Researcher: The site on this glutaredoxin domain-containing protein from Salvia splendens poses a mixed chemical problem: a largely helical surface where greasy methionine and isoleucine side chains lie beside charged ones. A binder has to cover the first kind without stranding the second.

The target sequence is MSTCCMCHAVKRLFCGMGVSPTVYELDHDPMGRDIEAALSHLLGGAAAMPVVFVGGKLVGPMDRVMAAHIGGALVPLLKEAGRALALK

The starting design, a 92-residue minibinder, is PKAFIREVRRNIRFLEREVKKRRRKLKNGEKFPLYTLESLLMFAEDVETALRKQLKEHPDDREFRRVIRRLIKIAKRLIRELRELIAIKKAN

A model of the two together, with the target as the first chain:
């Protein structure tokens, strides 16, 4: 999980909207395996990293984040929550 | 490295679907915001950047590098298509 191919894309997207996402590295956390297992369960399979939350709501990996953004759903979520978390 | 390739392929398929959809919308006169194309272009550029970083980090893995170079070619094509669509959208 230390390799994060789309983390730059996540940061670039959210910073362009005025939100600096908090990035959490699962490899550096003793609970990282447990968190990854929970994410795999929630996502119905192997989790693609990074996984993004907006105000505690699971949005998913980068393609789902982009889909929400171009579909017009991401900005309203950010206005309501004011924060984003990226797990990598 | 196989997880990286799987992730990139998923992102490329997403980009291909969105390019195809937006080209169809432009052909049909269907309206959509310009920022969606601009965001897709930025994403495609970030995918190419991630792929090129992998070439630098894996100088000795011949098979992996071959797959990465193929994916770079696809990403570059999508970037060209997105720039074309943006130009068309701005002209309309």
């Amino acid at each position: 999980m230390s390799t994060c191919c789309m983390c730059h894309a996540v940061k670039r997207l959210f910073c362009g909207m005025g939100v600096s996402p908090t990035v959490y590295e699962l490899d550096h956390d003793p609970m990282g395996r447990d968190i990854e297992a929970a994410l795999s369960h929630l996502l119905g399979g192997a989790a693609a990293m990074p996984v993004v939350f907006v105000g505690g709501k699971l949005v998913g990996p980068m393609d789902r984040v982009m889909a929400a953004h171009i579909g017009g759903a991401l900005v309203p979520l950010l206005k309501e929550a004011g924060r984003a978390l990226a797990l990598k | 490295p196989k997880a990286f390739i799987r992730e990139v392929r998923r992102n490329i398929r997403f980009l291909e679907r969105e390019v195809k959809k937006r080209r169809r919308k432009l052909k049909n006169g269907e309206k959509f915001p310009l920022y969606t194309l601009e965001s897709l272009l930025m994403f495609a550029e970030d995918v190419e950047t991630a792929l090129r970083k992998q070439l630098k980090e894996h100088p000795d893995d011949r098979e992996f590098r071959r797959v990465i170079r193929r994916l770079i070619k696809i990403a570059k094509r999508l970037i060209r298509e997105l720039r074309e669509l943006i130009a068309i959208k701005k002209a309309n």

Modeller: Every structure and binding outcome here is a computed prediction, with nothing measured. The binder's first helix runs past target C5, D63, M66 and I70, while its second faces target M6, H8, R12, M62 and H69. Each variant is built on and compared with the best design so far, the incumbent. All replacements are in the binder.

Researcher: Take E18F, S39G, L40Q and F43W together. Binder E18 and L40 touch target I70, S39 hydrogen-bonds to target H69, and F43 rests on target M6, A9, M62 and M66. Does this cost us any predicted binding?

Modeller: Yes, a great deal, and no reliable pose emerges. Tryptophan may crowd the methionines, and glycine gives up a hydrogen bond, but the replacements cannot be judged separately.

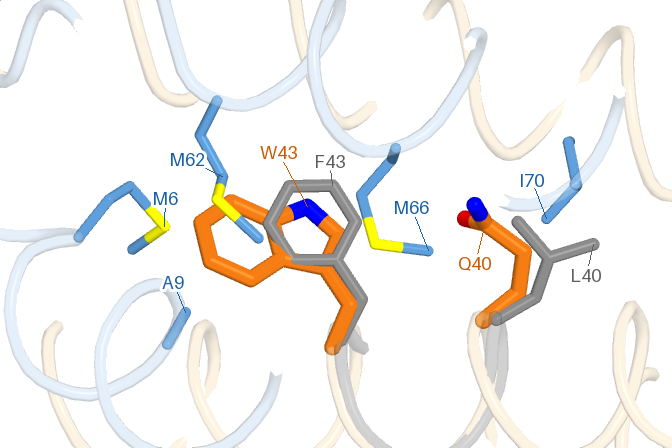
F43W and L40Q laid onto the earlier pose near target M6, M62, M66 and I70, with old side chains gray, new ones orange and target residues blue. Only one of the repeated predictions is pictured each time, with dashes for its possible hydrogen bonds; some don't hold up in repeat predictions, and the text doesn't count them.

Researcher: Now F4I, F14N, L40G and D46W. Binder F4 touches target C5, F14 covers target D63, M66, A67 and I70, L40 meets target I70, and D46 salt-bridges target R12. Does predicted binding get worse or better?

Modeller: Far worse, most likely, with no dependable placement. Losing both nonpolar cover and a charge pair could explain it.

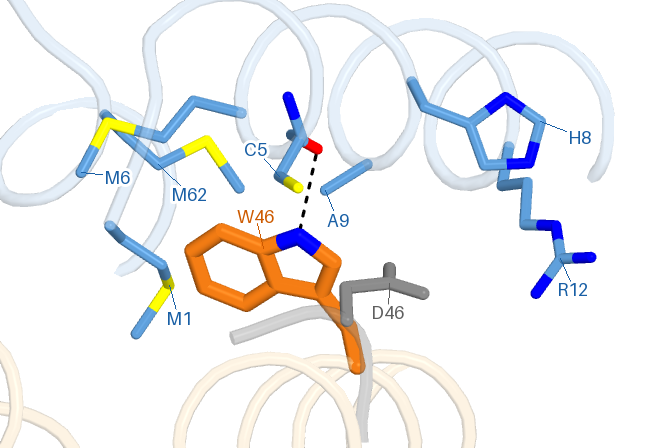
D46W beside target H8, A9 and R12.

Researcher: Binder E63, in the third helix, has no lasting target contact. Does E63A weaken or strengthen the modelled grip?

Modeller: Neither, essentially. Alanine also stays clear of the target, and although binder E7 loses touch with target C5, the starting design remains the incumbent.

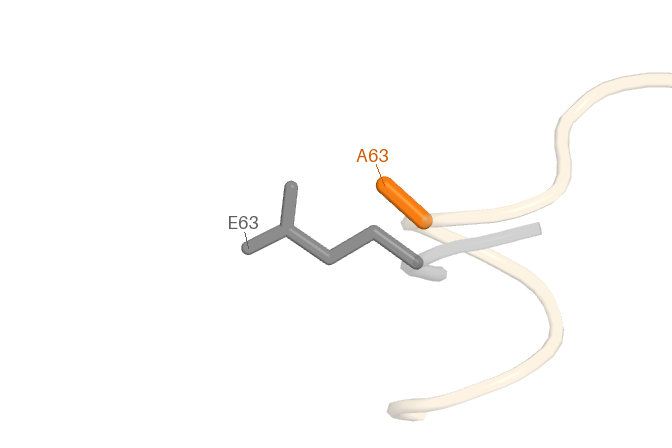
E63A, with no target residue near enough to draw.

Researcher: Consider E7L, N11K, S39L and Q54Y. Binder E7 touches target C5, N11 grazes target M6, M62 and D63, S39 bonds to target H69, and Q54 has no stable contact. Is there a predicted cost?

Modeller: Yes, a large one, and the pose is uncertain. Leucine cannot keep serine's hydrogen bond, though any of the other replacements could contribute.

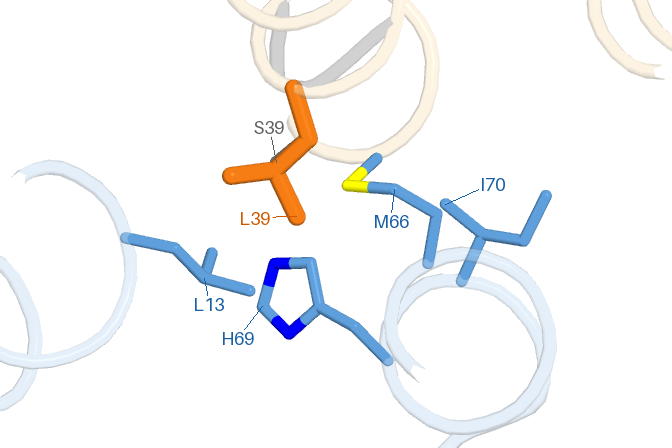
S39L laid onto the earlier pose near target M66, H69 and I70.

Researcher: With M42Q and T49Y, binder M42 starts against target R12 and T49 has no regular partner. Is binding predicted to be worse or better?

Modeller: Better, most likely, so this becomes the incumbent. Binder Q42 still lies against target R12, and Y49 reaches target H8, although binder E45 loses its salt bridge to R12 and F43 leaves target A9. Glutamine may suit a charged neighbour, and tyrosine adds a ring to pack against histidine; either could be responsible.

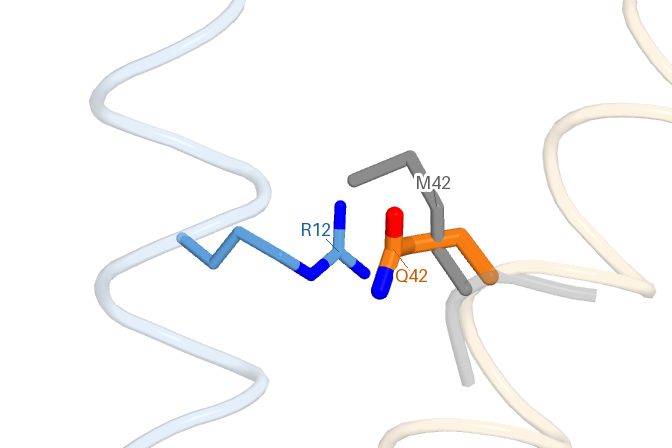
M42Q beside target R12.

Researcher: Binder E57, in the second helix, does not consistently reach the target. Does E57V loosen or tighten the predicted grip?

Modeller: It is essentially unchanged. Valine finds no partner either, and the incumbent stays.

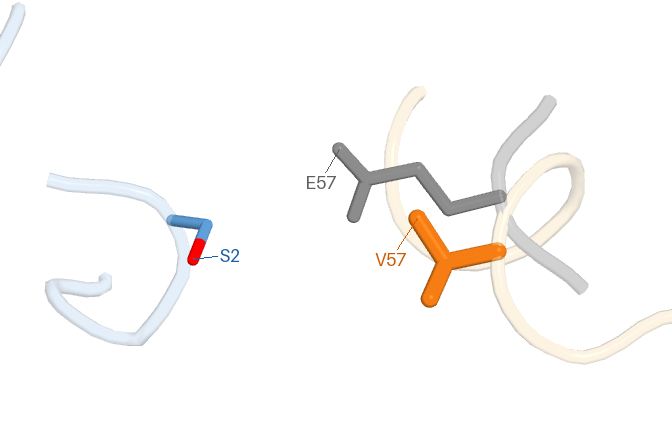
E57V with target S2.

Researcher: Binder Y35 leans on target H69 and hydrogen-bonds to its backbone. Does Y35T cost us anything in the prediction?

Modeller: No, binding holds, though the incumbent is retained. Threonine keeps no firm contact, which suggests that tyrosine's interactions contribute little despite looking useful.

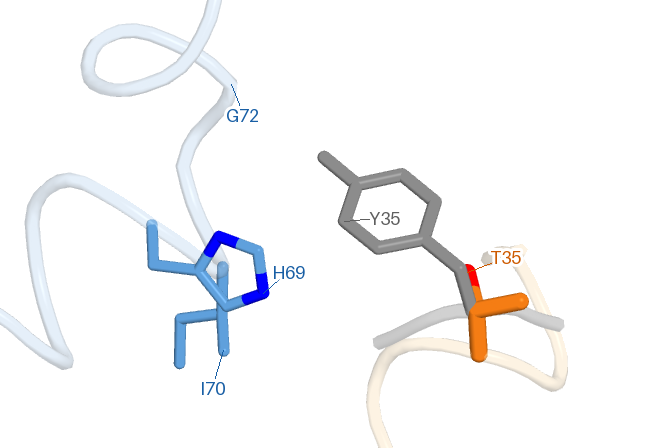
Y35T near target H69 and I70.

Researcher: Binder E7 sits against target C5. Does computed binding get worse or better with E7V?

Modeller: Better, most likely, and V7 is carried forward. Valine touches both C5 and A48 in the target's loops. A compact nonpolar group probably suits them better than a carboxylate, which is costly to remove from water.

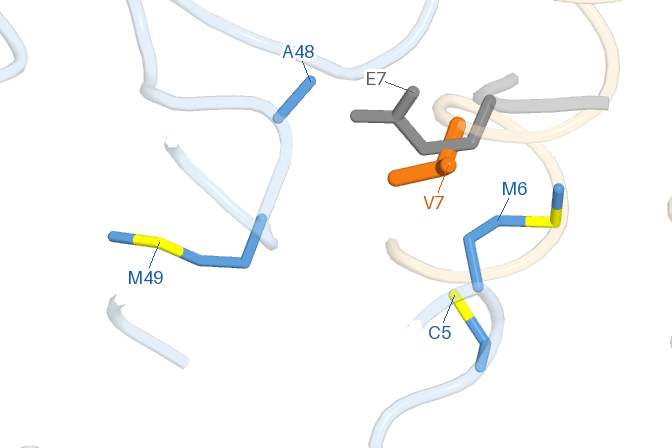
E7V beside target C5 and A48.

Researcher: Next are F14Y and D46K. Binder F14 now covers target D63, M66 and A67, while D46 contacts target H8 and A9 and salt-bridges target R12. Is the modelled grip weaker or stronger?

Modeller: Weaker. Binder Y14 adds a hydrogen bond to the backbone of target A67, but K46 puts a positive side chain against target R12 and the salt bridge disappears. Binder V7 also leaves target C5, and Q42 leaves R12. The charge reversal is the likelier cause, though it is not isolated.

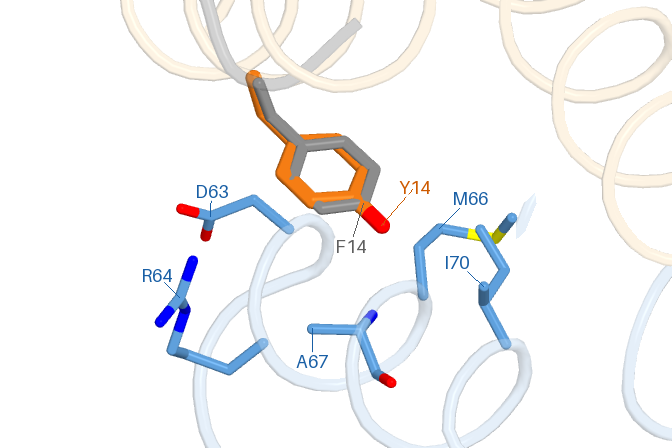
F14Y near target D63, M66 and A67.

Researcher: What about F4M, E18Q, Y35W and I72V? Binder F4 touches target C5, E18 touches target I70, Y35 bonds to target H69, and I72 lies off the interface. Do we lose predicted binding?

Modeller: No, we gain it, and all four enter the incumbent. Binder M4 and Q18 keep their predecessors' partners, while W35 spans target H69 and I70 without the hydrogen bond. Binder N11 now bonds to the backbone of target D63, and D46 packs against target R12. Removing a charge beside isoleucine may help, but no single replacement can take the credit.

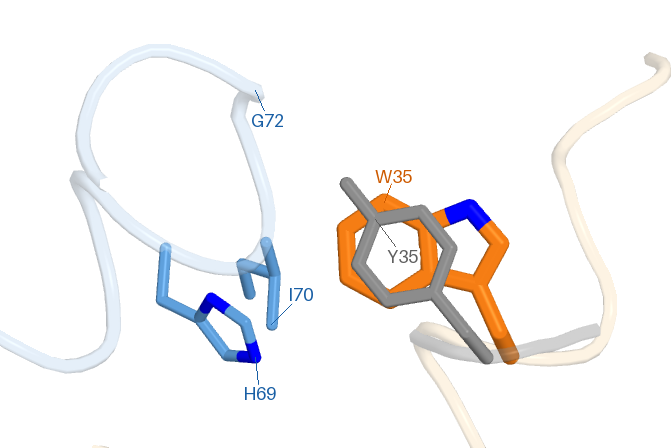
Y35W beside target H69 and I70.

Researcher: Take N11H, S39E, F43H and A50R. Binder N11 and S39 hydrogen-bond to target D63 and H69 respectively, F43 sits on target M6, M62 and M66, and A50 touches target C5. Worse or better in the prediction?

Modeller: Much worse, most likely. Binder H11 and E39 still touch the target, but both hydrogen bonds vanish. Of the methionines, binder H43 keeps only target M66; R50 stays by target C5, and Y49 loses target H8. A polar ring probably suits the methionines poorly, though the damage may be shared.

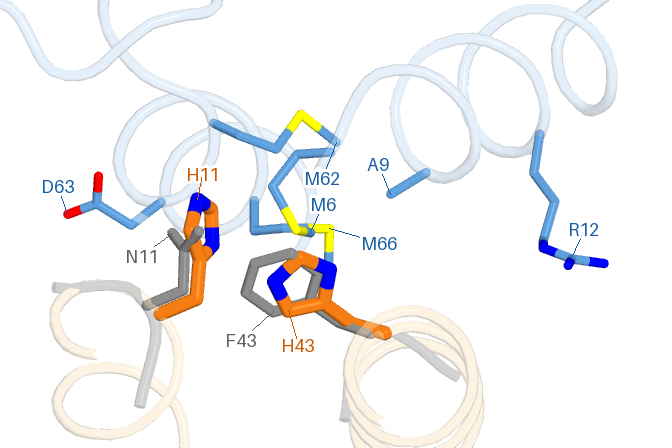
F43H and N11H near target M6, M62, D63 and M66.

Researcher: Binder T36 touches target I70. Does T36S weaken or strengthen the computed grip?

Modeller: Neither, so T36 stays. Serine keeps the contact, suggesting that threonine's methyl group is dispensable.

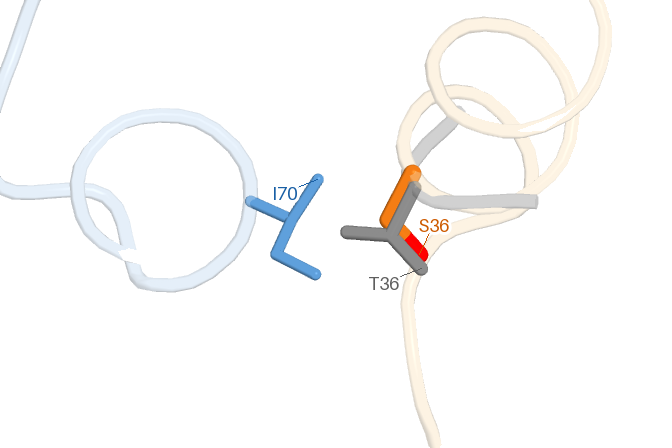
T36S beside target I70.

Researcher: F43I alone replaces the binder ring lying on target M6, M62 and M66. Does that cost predicted binding?

Modeller: Yes, heavily. Isoleucine reaches only target M66, and binder D46 packs less against target R12. Binder N11 picks up target M62 and M66 without making up the loss. Being nonpolar is apparently insufficient: phenylalanine's reach and flat face seem to fit these methionines, whose sulfur atoms often pair well with aromatic rings.

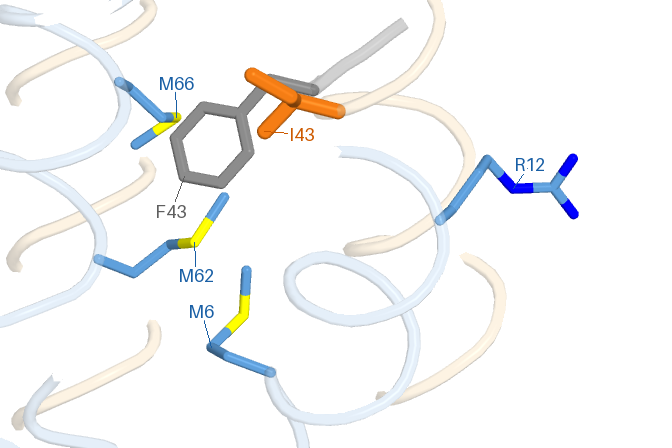
F43I among target M6, M62 and M66.

Researcher: Now R10K and N11E. Binder R10 salt-bridges target D63 while lying near the like charge of target R64, and N11 bonds to the backbone of D63. Does modelled binding worsen or improve?

Modeller: It most likely worsens. Binder K10 keeps the salt bridge and avoids target R64. Binder E11 keeps the backbone bond and touches target M62, but brings a negative charge close to target D63. That repulsion is a plausible cause, although lysine may contribute too.

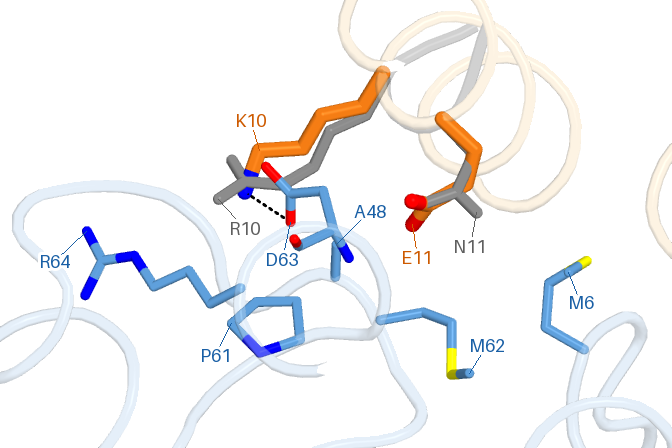
R10K and N11E near target M62, D63 and R64.

Researcher: Binder A50 rests against target C5. Does A50K weaken or strengthen the predicted grip?

Modeller: It weakens it. Lysine touches target C4, C5 and M6, yet binder N11 loses its bond to target D63, D46 its packing on target R12, and Y49 its contact with target H8. The longer side chain may nudge the binder out of position.

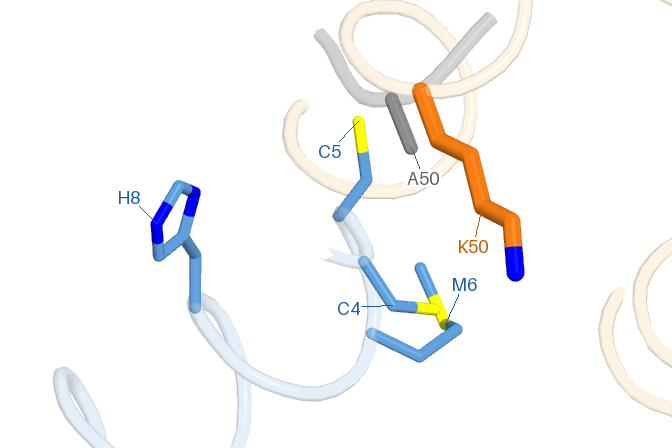
A50K near target C4, C5 and M6.

Researcher: Binder W35 covers target H69 and I70. Is there a computed cost to W35T?

Modeller: No cost; binding holds, and the incumbent keeps W35. Threonine again has no lasting contact, so the tryptophan is unlikely to explain the earlier gain by itself.

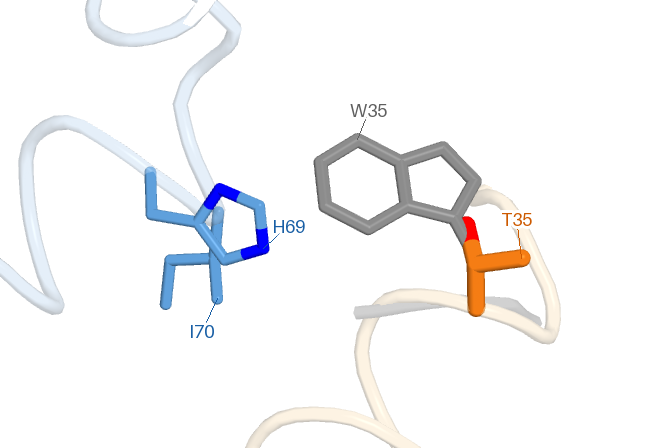
W35T near target H69 and I70.

Researcher: Return to binder A50, beside target C5. Is predicted binding worse or better with A50W?

Modeller: Worse, most likely. Tryptophan still touches C5, and binder R10 and N11 gain target P61 and M6 respectively, but binder M4 leaves C5 and D46 loses packing on target R12. Since charged and aromatic replacements both hurt, size is the probable problem.

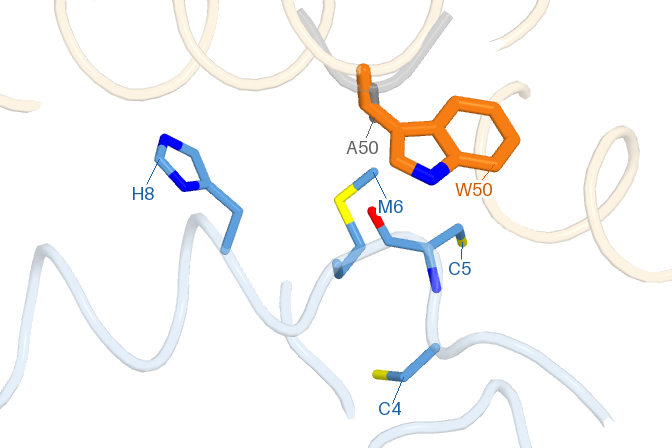
A50W near target C4, C5 and M6.

Researcher: Consider R10N, Q18N, F43V and A50V. Binder R10 pairs with target D63, Q18 touches target I70, F43 covers the target methionines, and A50 meets target C5. Is the modelled grip weaker or stronger?

Modeller: Far weaker, with no trustworthy pose. Valine at binder position 43 probably falls short as isoleucine does, and asparagine cannot form the salt bridge, but the effects are entangled.

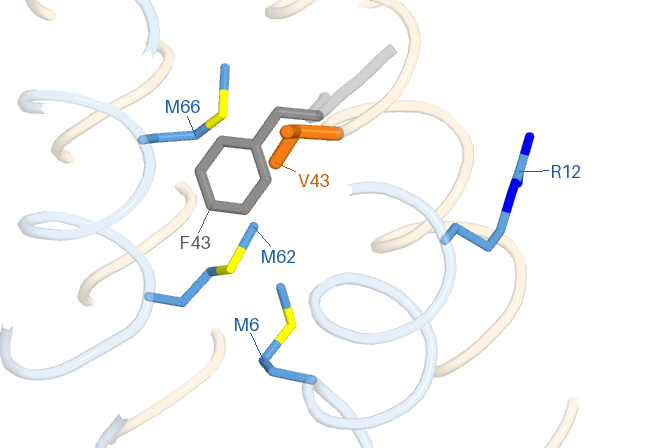
F43V near target M6, M62 and M66.

Researcher: Which design comes out best overall?

Modeller: The one carrying F4M, E7V, E18Q, Y35W, M42Q, T49Y and I72V. It has a confidently modelled interface and is predicted to bind far better than the start.

Its sequence is PKAMIRVVRRNIRFLERQVKKRRRKLKNGEKFPLWTLESLLQFAEDVEYALRKQLKEHPDDREFRRVIRRLVKIAKRLIRELRELIAIKKAN

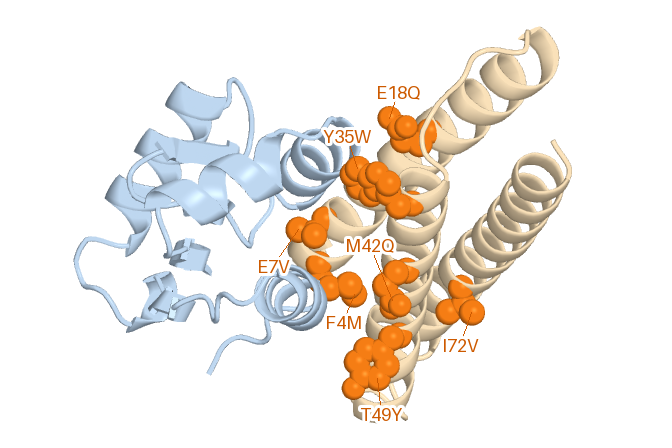
The final complex, with the target pale blue, the binder pale orange and side chains that differ from the start as orange spheres.

Researcher: What does this target want from a binder?

Modeller: Most clearly, the predictions favor phenylalanine at binder position 43, across target M6, M62 and M66, a small residue at 50 beside target C5, and nonpolar valine at 7 near target A48.

With less certainty, because the evidence comes from combined replacements, they favor keeping binder D46 opposite target R12, R10 and neutral N11 by target D63, and S39 bonded to target H69. The same caution applies to binder F14 over target M66, L40 and Q18 against target I70, and the pair Q42 and Y49 beside target R12 and H8.

Binder positions 35, 36, 57 and 63 tolerate the smaller residues tried. The predictions argue against shrinking the side chain at 43, adding bulk at 50, and probably placing like charges against target R12 or D63. An extra contact seems to be worth little if it disturbs the rest of the fit.